Scientist: Which surface of the target, S-adenosylmethionine decarboxylase from Ktedonobacteria, does this nanobody cover?

The target sequence is: MTTPPVGLHILSELYDCERVGKIDKQTLSEKVAQLVRENQLTQIGALYHEFEGGGITAVIPLAESHIALHTWPELAYVTLEVYVCNYTRDNSNAARNVHQAIAELFAPGRMQTHELTR

The starting nanobody is: EVKLVESGGGLVQPGGSLRLSCAASGFDIGRNIMGWYRQTPGKQRDLVADILYNFAAFYGDSVKGRFTISRDNTKNTVYLQMNSLKPEDTAVYYCARSPLVGGRRVKYWGQGTQVTVSS

Predicted starting complex, target first:
């Protein structure tokens, strides 16, 4: 390959996540790992931090790049991003599938999504 | 085409049990929020239970401990096991698919199945 690979970065804001406070750190980490594996992406680590009040910050490096999310139970709100690199293969469908599946864990009433190629 | 077909309703005595089924086609239930709602005449449809993608179920307060939602992804079918039925559970029960469309949560309904609980 003689040019830098182009990746897909999906960013979203999840609104009206009325059940977000019922999802603990352990459950979230297990489900995210399962979804990454099911979509043929390779997780190489994870940091999950739960704040007082129940908000979670997570950063999950992948061999293909990363997933990050932040929850605000008091606002019924989540931010989510999935970034994949298309170096040796096209990971765009996997990224969209993983993004959609992680978003549905929070059952948002409304979601706004931005895709960037970079 | 998305299609939801409910079955398993009927007449049962108080304290009895029924199992409802919702056969889905045109989409993968394992990647959707699926749920059961019920409606009595003159009222809006109320949530009975829903189930997130490979995740925990949520139940309405009046059915907790008596009803169980489940799914079989290989048959693309959602179930509602209803135990300890009461006369107030009498209603038309609807299966629902609740996807995000254009970034908003919408609901698609089956035609419903009647459950009647009476002495």
């Amino acid at each position: 390959m003689t040019t830098p690979p182009v990746g897909l970065h999906i960013l979203s804001e999840l609104y009206d996540c009325e059940r977000v406070g019922k999802i603990d750190k352990q459950t979230l980490s297990e489900k995210v790992a399962q979804l990454v594996r099911e979509n043929q992406l390779t997780q190489i680590g994870a940091l999950y931090h739960e704040f007082e009040g129940g908000g979670i910050t997570a950063v999950i490096p992948l061999a293909e790049s990363h997933i990050a999310l932040h929850t605000w139970p008091e606002l019924a709100y989540v931010t989510l991003e999935v970034y994949v690199c298309n170096y040796t293969r096209d990971n765009s469908n996997a990224a969209r599938n993983v993004h959609q599946a992680i978003a549905e864990l929070f059952a948002p009433g409304r979601m706004q999504t931005h895709e960037l190629t970079r | 085409e998305v299609k939801l077909v409910e079955s398993g309703g009927g007449l049962v005595q108080p304290g009895g049990s029924l199992r409802l089924s919702c056969a889905a086609s045109g989409f993968d239930i394992g990647r959707n929020i699926m749920g059961w709602y019920r409606q009595t005449p003159g009222k809006q449809r109320d949530l009975v239970a829903d189930i997130l993608y490979n995740f925990a179920a949520f139940y309405g307060d009046s059915v907790k401990g008596r009803f169980t939602i489940s799914r079989d992804n290989t048959k693309n079918t959602v179930y509602l096991q209803m135990n300890s039925l009461k006369p107030e559970d009498t209603a038309v029960y609807y299966c629902a698919r609740s996807p995000l469309v254009g970034g908003r949560r919408v609901k698609y309904w089956g035609q419903g199945t009647q459950v009647t609980v009476s002495s």

Colleague: It covers the sides of two helices, nearby loops and a strand near the C-terminus, a patch that mixes hydrophobic and charged side chains. All structures and binding effects here are computed, not measured. Numbering runs sequentially along each chain, with no antibody scheme. The starting nanobody is our first reference, and a substitution is carried forward only if its mutant scores above the current reference.

Scientist: What does F55→L in the binder's CDR2 do?

Colleague: Predicted binding is about unchanged. Phenylalanine rests against the target's I23, T27, K31 and L105, while leucine reaches only K31 and L105. A smaller hydrophobic side chain seems to suffice in this background.

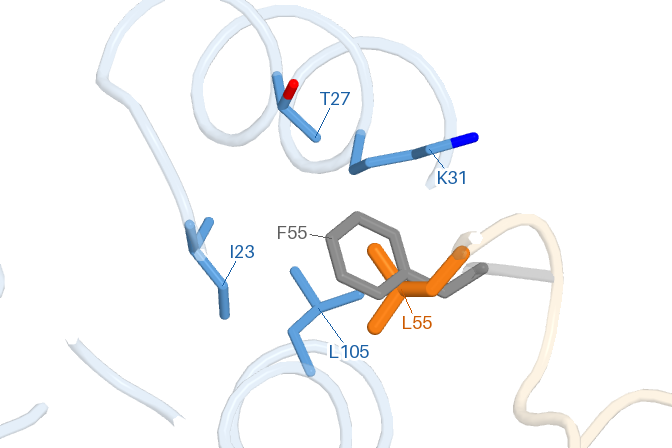
F55→L, with the old side chain in gray, the new one in orange and target residues I23, T27, K31 and L105 in blue. Only one of the repeated predictions is pictured each time, with dashes for its possible hydrogen bonds; the description keeps to bonds found in a majority of the models.

Scientist: And D50→W, also in CDR2?

Colleague: That is a large predicted loss. The aspartate forms a salt bridge with the target's R19, and the mutant cannot be placed reliably on the target. Tryptophan both removes the charge and adds bulk, so either could be responsible.

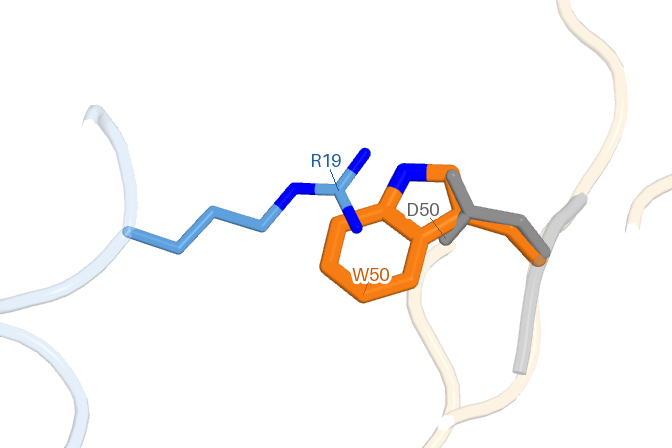
D50→W beside target R19, with the mutant laid onto the reference pose.

Scientist: What about reversing a charge in CDR1 with R31→E?

Colleague: It scores about level with the reference. Arginine only grazes the target's E38 and A101, and glutamate makes no lasting contact, so the position is probably too peripheral for its charge to matter much.

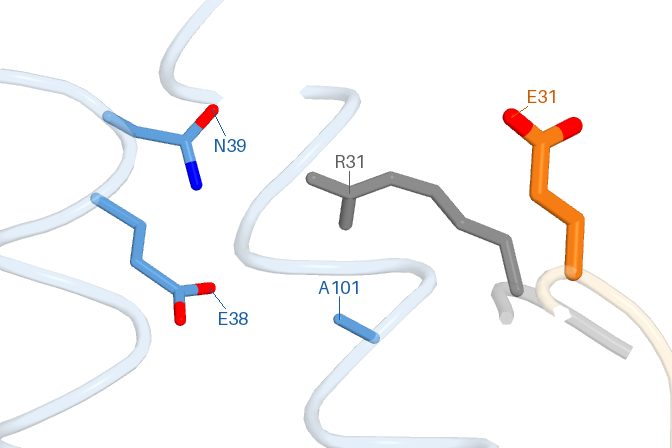
R31→E with target residues E38, N39 and A101.

Scientist: How does L52→A in CDR2 fare?

Colleague: There is no real change in silico. Leucine touches the target's A107, whereas alanine has no consistent partner, which suggests that leucine's contact brings little net benefit.

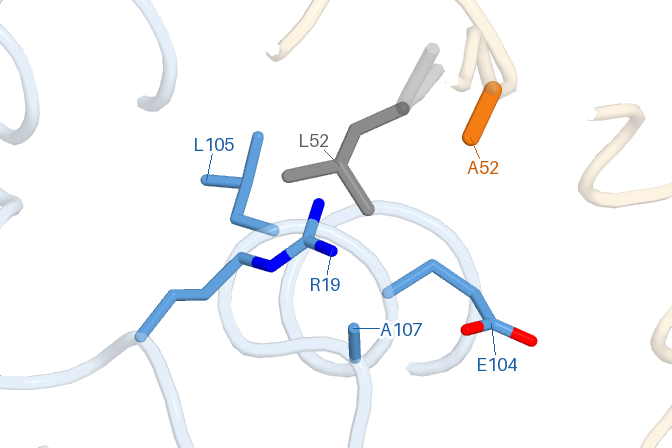
L52→A with target residues R19, E104, L105 and A107.

Scientist: In CDR3, what happens with R105→Q?

Colleague: Predicted binding is sharply reduced. Arginine makes a salt bridge with the target's E104 and a hydrogen bond to the backbone of P108. It also lies against target G109, and their backbones are hydrogen-bonded. The mutant has no dependable pose, plausibly because glutamine lacks the charge and reach to hold this network together.

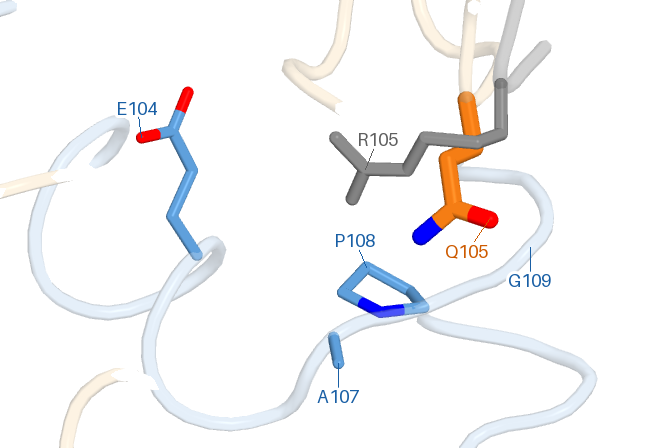
R105→Q with target residues E104, A107, P108 and G109.

Scientist: Back in CDR2, what about L52→V?

Colleague: A predicted gain, and this mutant becomes the reference. The contact shifts from the target's A107 to its E104. Since alanine makes no difference, shortening alone is an unlikely explanation; valine's compact, branched shape may fit better here.

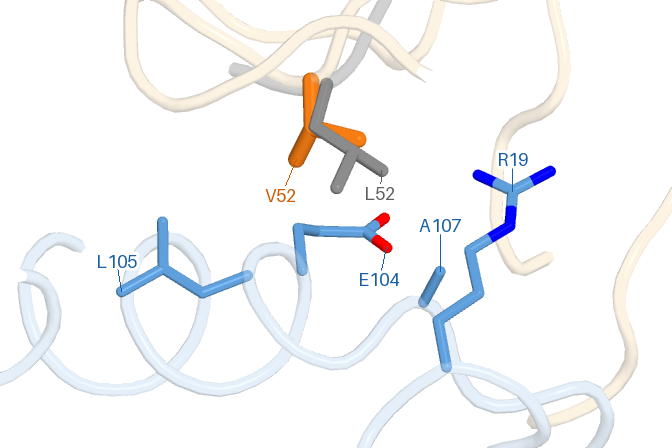
L52→V with target residues R19, E104, L105 and A107.

Scientist: With V52 in place, what does F58→L in CDR2 do?

Colleague: It scores far below the reference. The phenyl ring lies against the target's R19, and with leucine no convincing complex emerges. A flat aromatic face can sit well against arginine, which leucine may be unable to imitate.

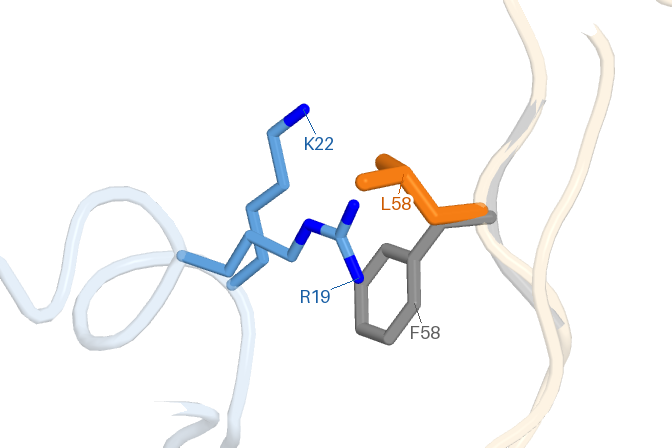
F58→L with target residues R19 and K22, the mutant laid onto the reference pose.

Scientist: And F58→W at the same position?

Colleague: This too underperforms badly in silico. Where phenylalanine meets the target's R19, tryptophan leaves the binder's placement uncertain. Being aromatic is apparently not enough, and the larger ring system may not fit.

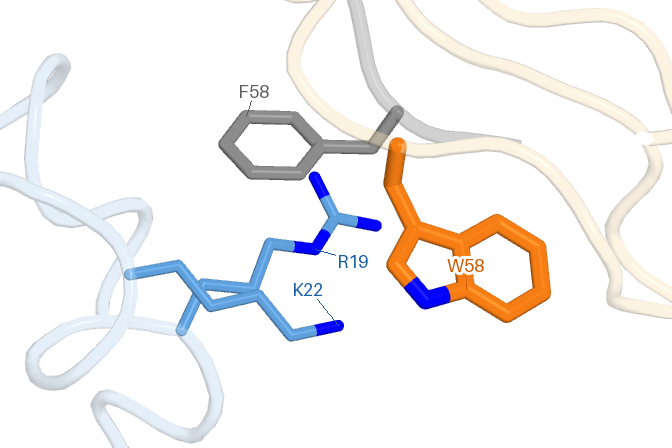
F58→W with target residues R19 and K22, the mutant laid onto the reference pose.

Scientist: What comes of G103→A in CDR3?

Colleague: A large predicted loss. Glycine's backbone hydrogen-bonds to that of M111 in the target's strand, and the mutant yields no trustworthy pose. Alanine could make the same bond in principle, but its methyl group may crowd the strand or disfavor the loop's shape.

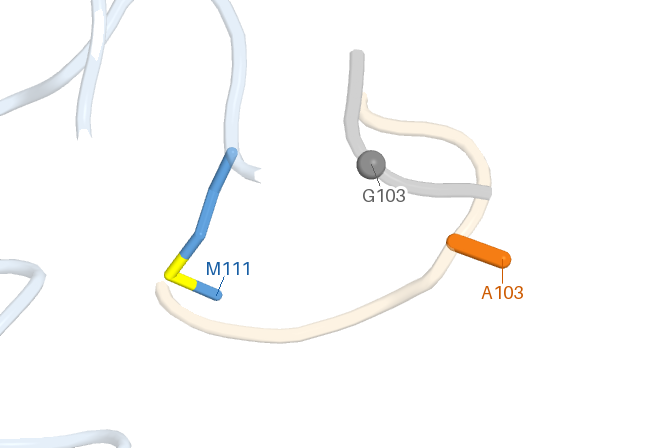
G103→A beside target M111, with the mutant laid onto the reference pose.

Scientist: How about L100→M in the same loop?

Colleague: Predicted binding is improved, so M100 joins V52 in the reference. Leucine contacts only the target's M111, while the longer, more flexible methionine also reaches R110. Elsewhere, binder F55 gains a backbone hydrogen bond to target K31, binder F58 meets target L105, and binder I33 leaves target A107. The benefit may therefore come partly from a wider resettling of the interface.

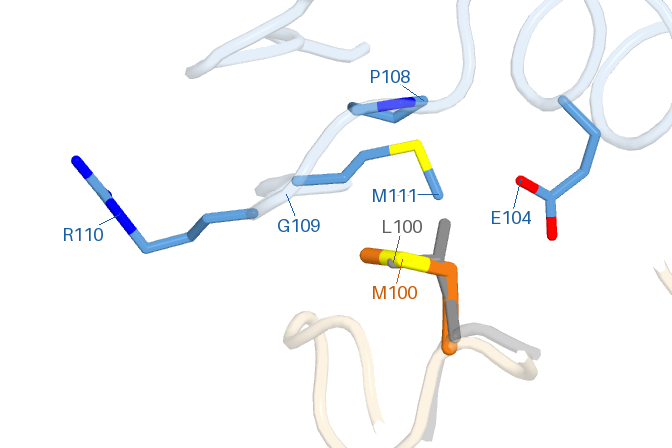
L100→M with target residues E104, P108, G109, R110 and M111.

Scientist: What does F55→W do in this background?

Colleague: It scores below the reference. Tryptophan keeps the backbone hydrogen bond to the target's K31 and still nestles against K31, L35 and L105, but trades Q34 for A101. The bigger ring may sit less comfortably between the helices, though the contacts alone do not settle it.

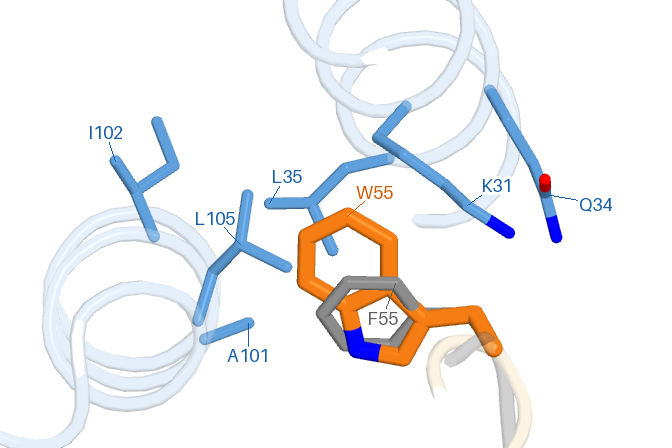
F55→W with target residues K31, Q34, L35, A101, I102 and L105.

Scientist: And I33→V in CDR1?

Colleague: It outperforms the reference in silico, and V33 is carried forward. Both isoleucine and valine lean on the target's E104, so the contacts do not explain why a side chain one carbon smaller does better.

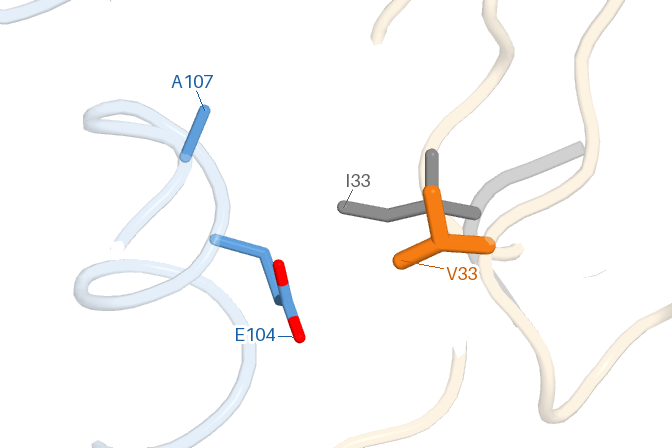
I33→V with target residues E104 and A107.

Scientist: What is the effect of R104→D in CDR3?

Colleague: Predicted binding is greatly reduced. The binder's arginine lies against the target's R110 despite their like charges, so an acid might look attractive, yet the mutant has no reliable pose. Perhaps contact along a long side chain matters more than the repulsion, or aspartate disturbs the loop.

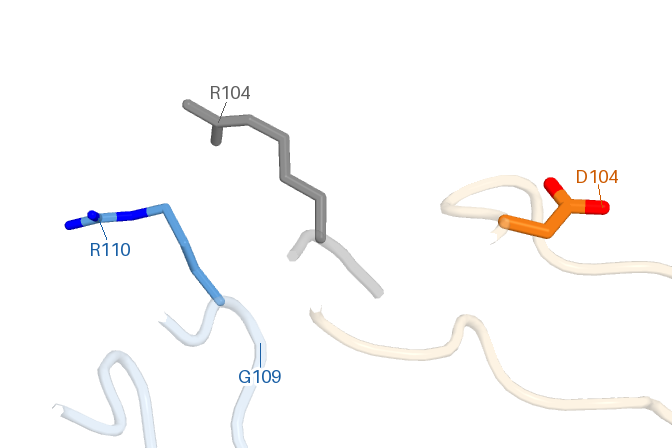
R104→D with target residues G109 and R110, the mutant laid onto the reference pose.

Scientist: Next door, how does R105→Y fare?

Colleague: It scores far below the reference. Tyrosine keeps the backbone pairing with the target's G109 and touches E104, P108 and G109. However, the salt bridge to E104 becomes an ordinary hydrogen bond, the bond to P108's backbone disappears, and binder M100 loses target R110. Together with the glutamine mutant, this points to a need for arginine's charged tip.

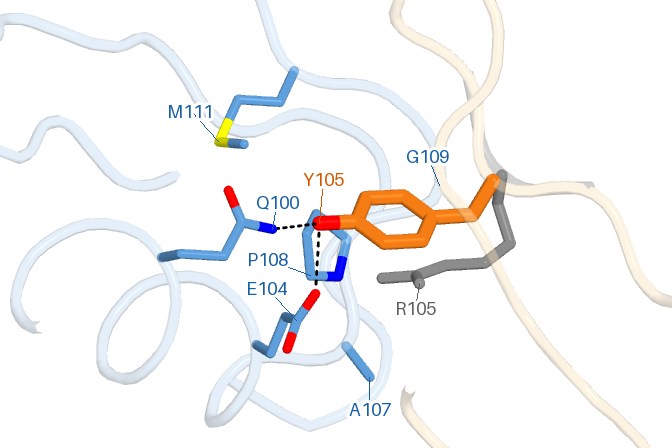
R105→Y with target residues Q100, E104, A107, P108, G109 and M111.

Scientist: What about V52→W in CDR2?

Colleague: The predicted loss is large. Tryptophan contacts the target's R19 and A107 instead of E104. Binder V33 also loses target E104, and binder F55 loses both target Q34 and its backbone hydrogen bond to K31. The bulk probably pushes neighboring residues out of position.

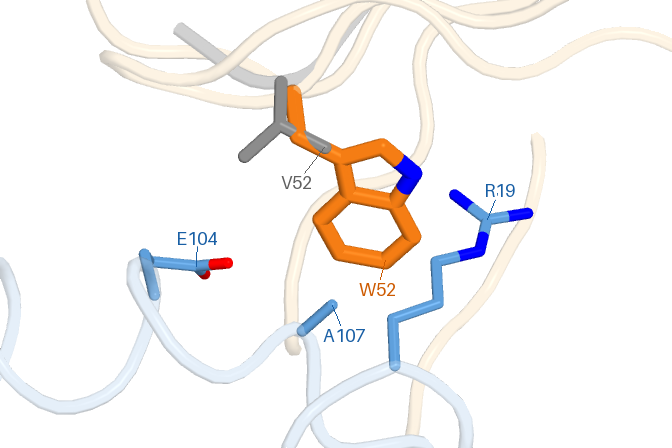
V52→W with target residues R19, E104 and A107, the reference binder laid onto the mutant's pose.

Scientist: How does F58→M compare with the reference?

Colleague: It underperforms by a wide margin in silico. Phenylalanine now contacts the target's R19, I23 and L105; methionine keeps R19 but exchanges the hydrophobic partners for K22. Binder V33 and F55 lose the same contacts as in the previous mutant. The rigid ring may help seat the surrounding interface.

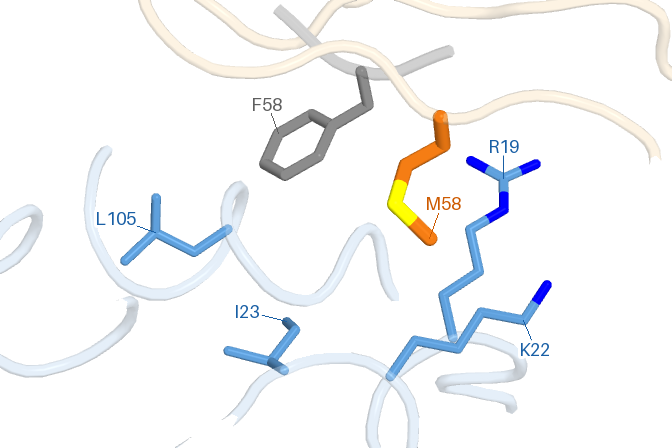
F58→M with target residues R19, K22, I23 and L105.

Scientist: And Y53→K, also in CDR2?

Colleague: Predicted binding is reduced. Tyrosine spreads across Q100, A101 and E104 on a target helix. Lysine engages only Q100, though with a hydrogen bond, and binder F55 loses its backbone bond to target K31. The new polar contact seems a poor exchange for the ring's broad coverage.

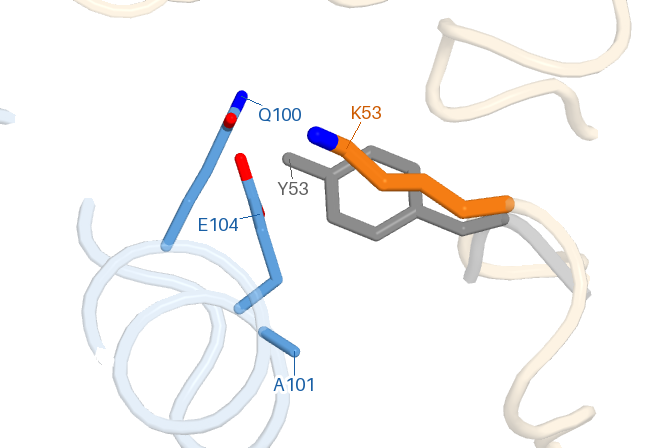
Y53→K with target residues Q100, A101 and E104.

Scientist: What happens with R104→K in CDR3?

Colleague: The two score about the same, so arginine stays. Lysine only brushes the target's G109 and R110, where arginine rests against R110. That close contact thus looks dispensable, and aspartate's predicted loss more likely reflects its negative charge or an effect on the loop.

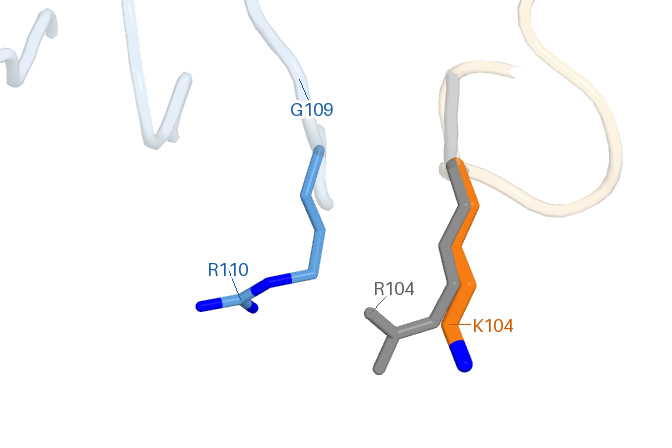
R104→K with target residues G109 and R110.

Scientist: What does F58→D in CDR2 give?

Colleague: A steep predicted loss. In place of the ring's contacts with the target's R19, I23 and L105, there is no well-defined complex. Aspartate could in principle pair with R19, but a short, charged group probably suits the hydrophobic neighbors poorly.

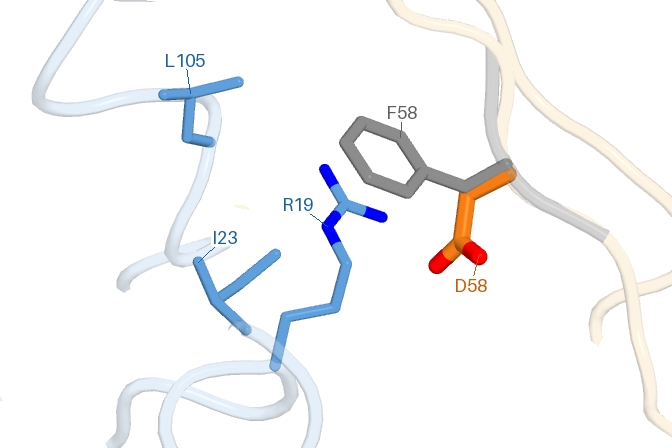
F58→D with target residues R19, I23 and L105, the mutant laid onto the reference pose.

Scientist: Which mutant ranks highest overall?

Colleague: The one combining I33→V, L52→V and L100→M. It scores far above the starting nanobody, and its interface is predicted with confidence.

Its sequence is: EVKLVESGGGLVQPGGSLRLSCAASGFDIGRNVMGWYRQTPGKQRDLVADIVYNFAAFYGDSVKGRFTISRDNTKNTVYLQMNSLKPEDTAVYYCARSPMVGGRRVKYWGQGTQVTVSS

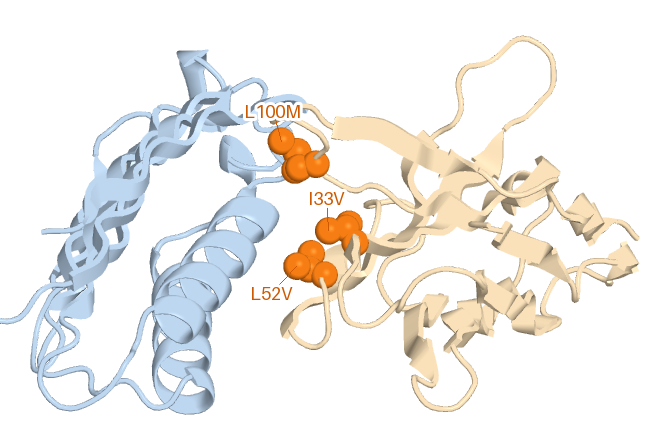
The whole final complex, with the target in pale blue, the binder in pale orange and the side chains that differ from the start as orange spheres.

Scientist: So what does this target want from a binder?

Colleague: The predictions favor complementary charges, with binder D50 facing target R19 and binder R105 facing target E104. They also favor a CDR3 whose backbone pairs with the target's strand, through R105 to target G109 and a glycine at 103 to target M111. Methionine is preferred to leucine at binder position 100, alongside that strand.

In CDR2, they favor phenylalanine at 58 against the target's R19, I23 and L105, tyrosine at 53 across the helix bearing Q100 and E104, and a hydrophobic side chain no larger than phenylalanine at 55. Compact valines at binder positions 33 and 52 suit the surface around target E104.

They disfavor tryptophan at binder positions 50, 52, 55 and 58, lysine at 53, aspartate at 104, and every replacement tried for F58, G103 and R105. There appears to be more freedom at binder position 31, which tolerates a charge reversal, and at 104, where lysine serves about as well as arginine.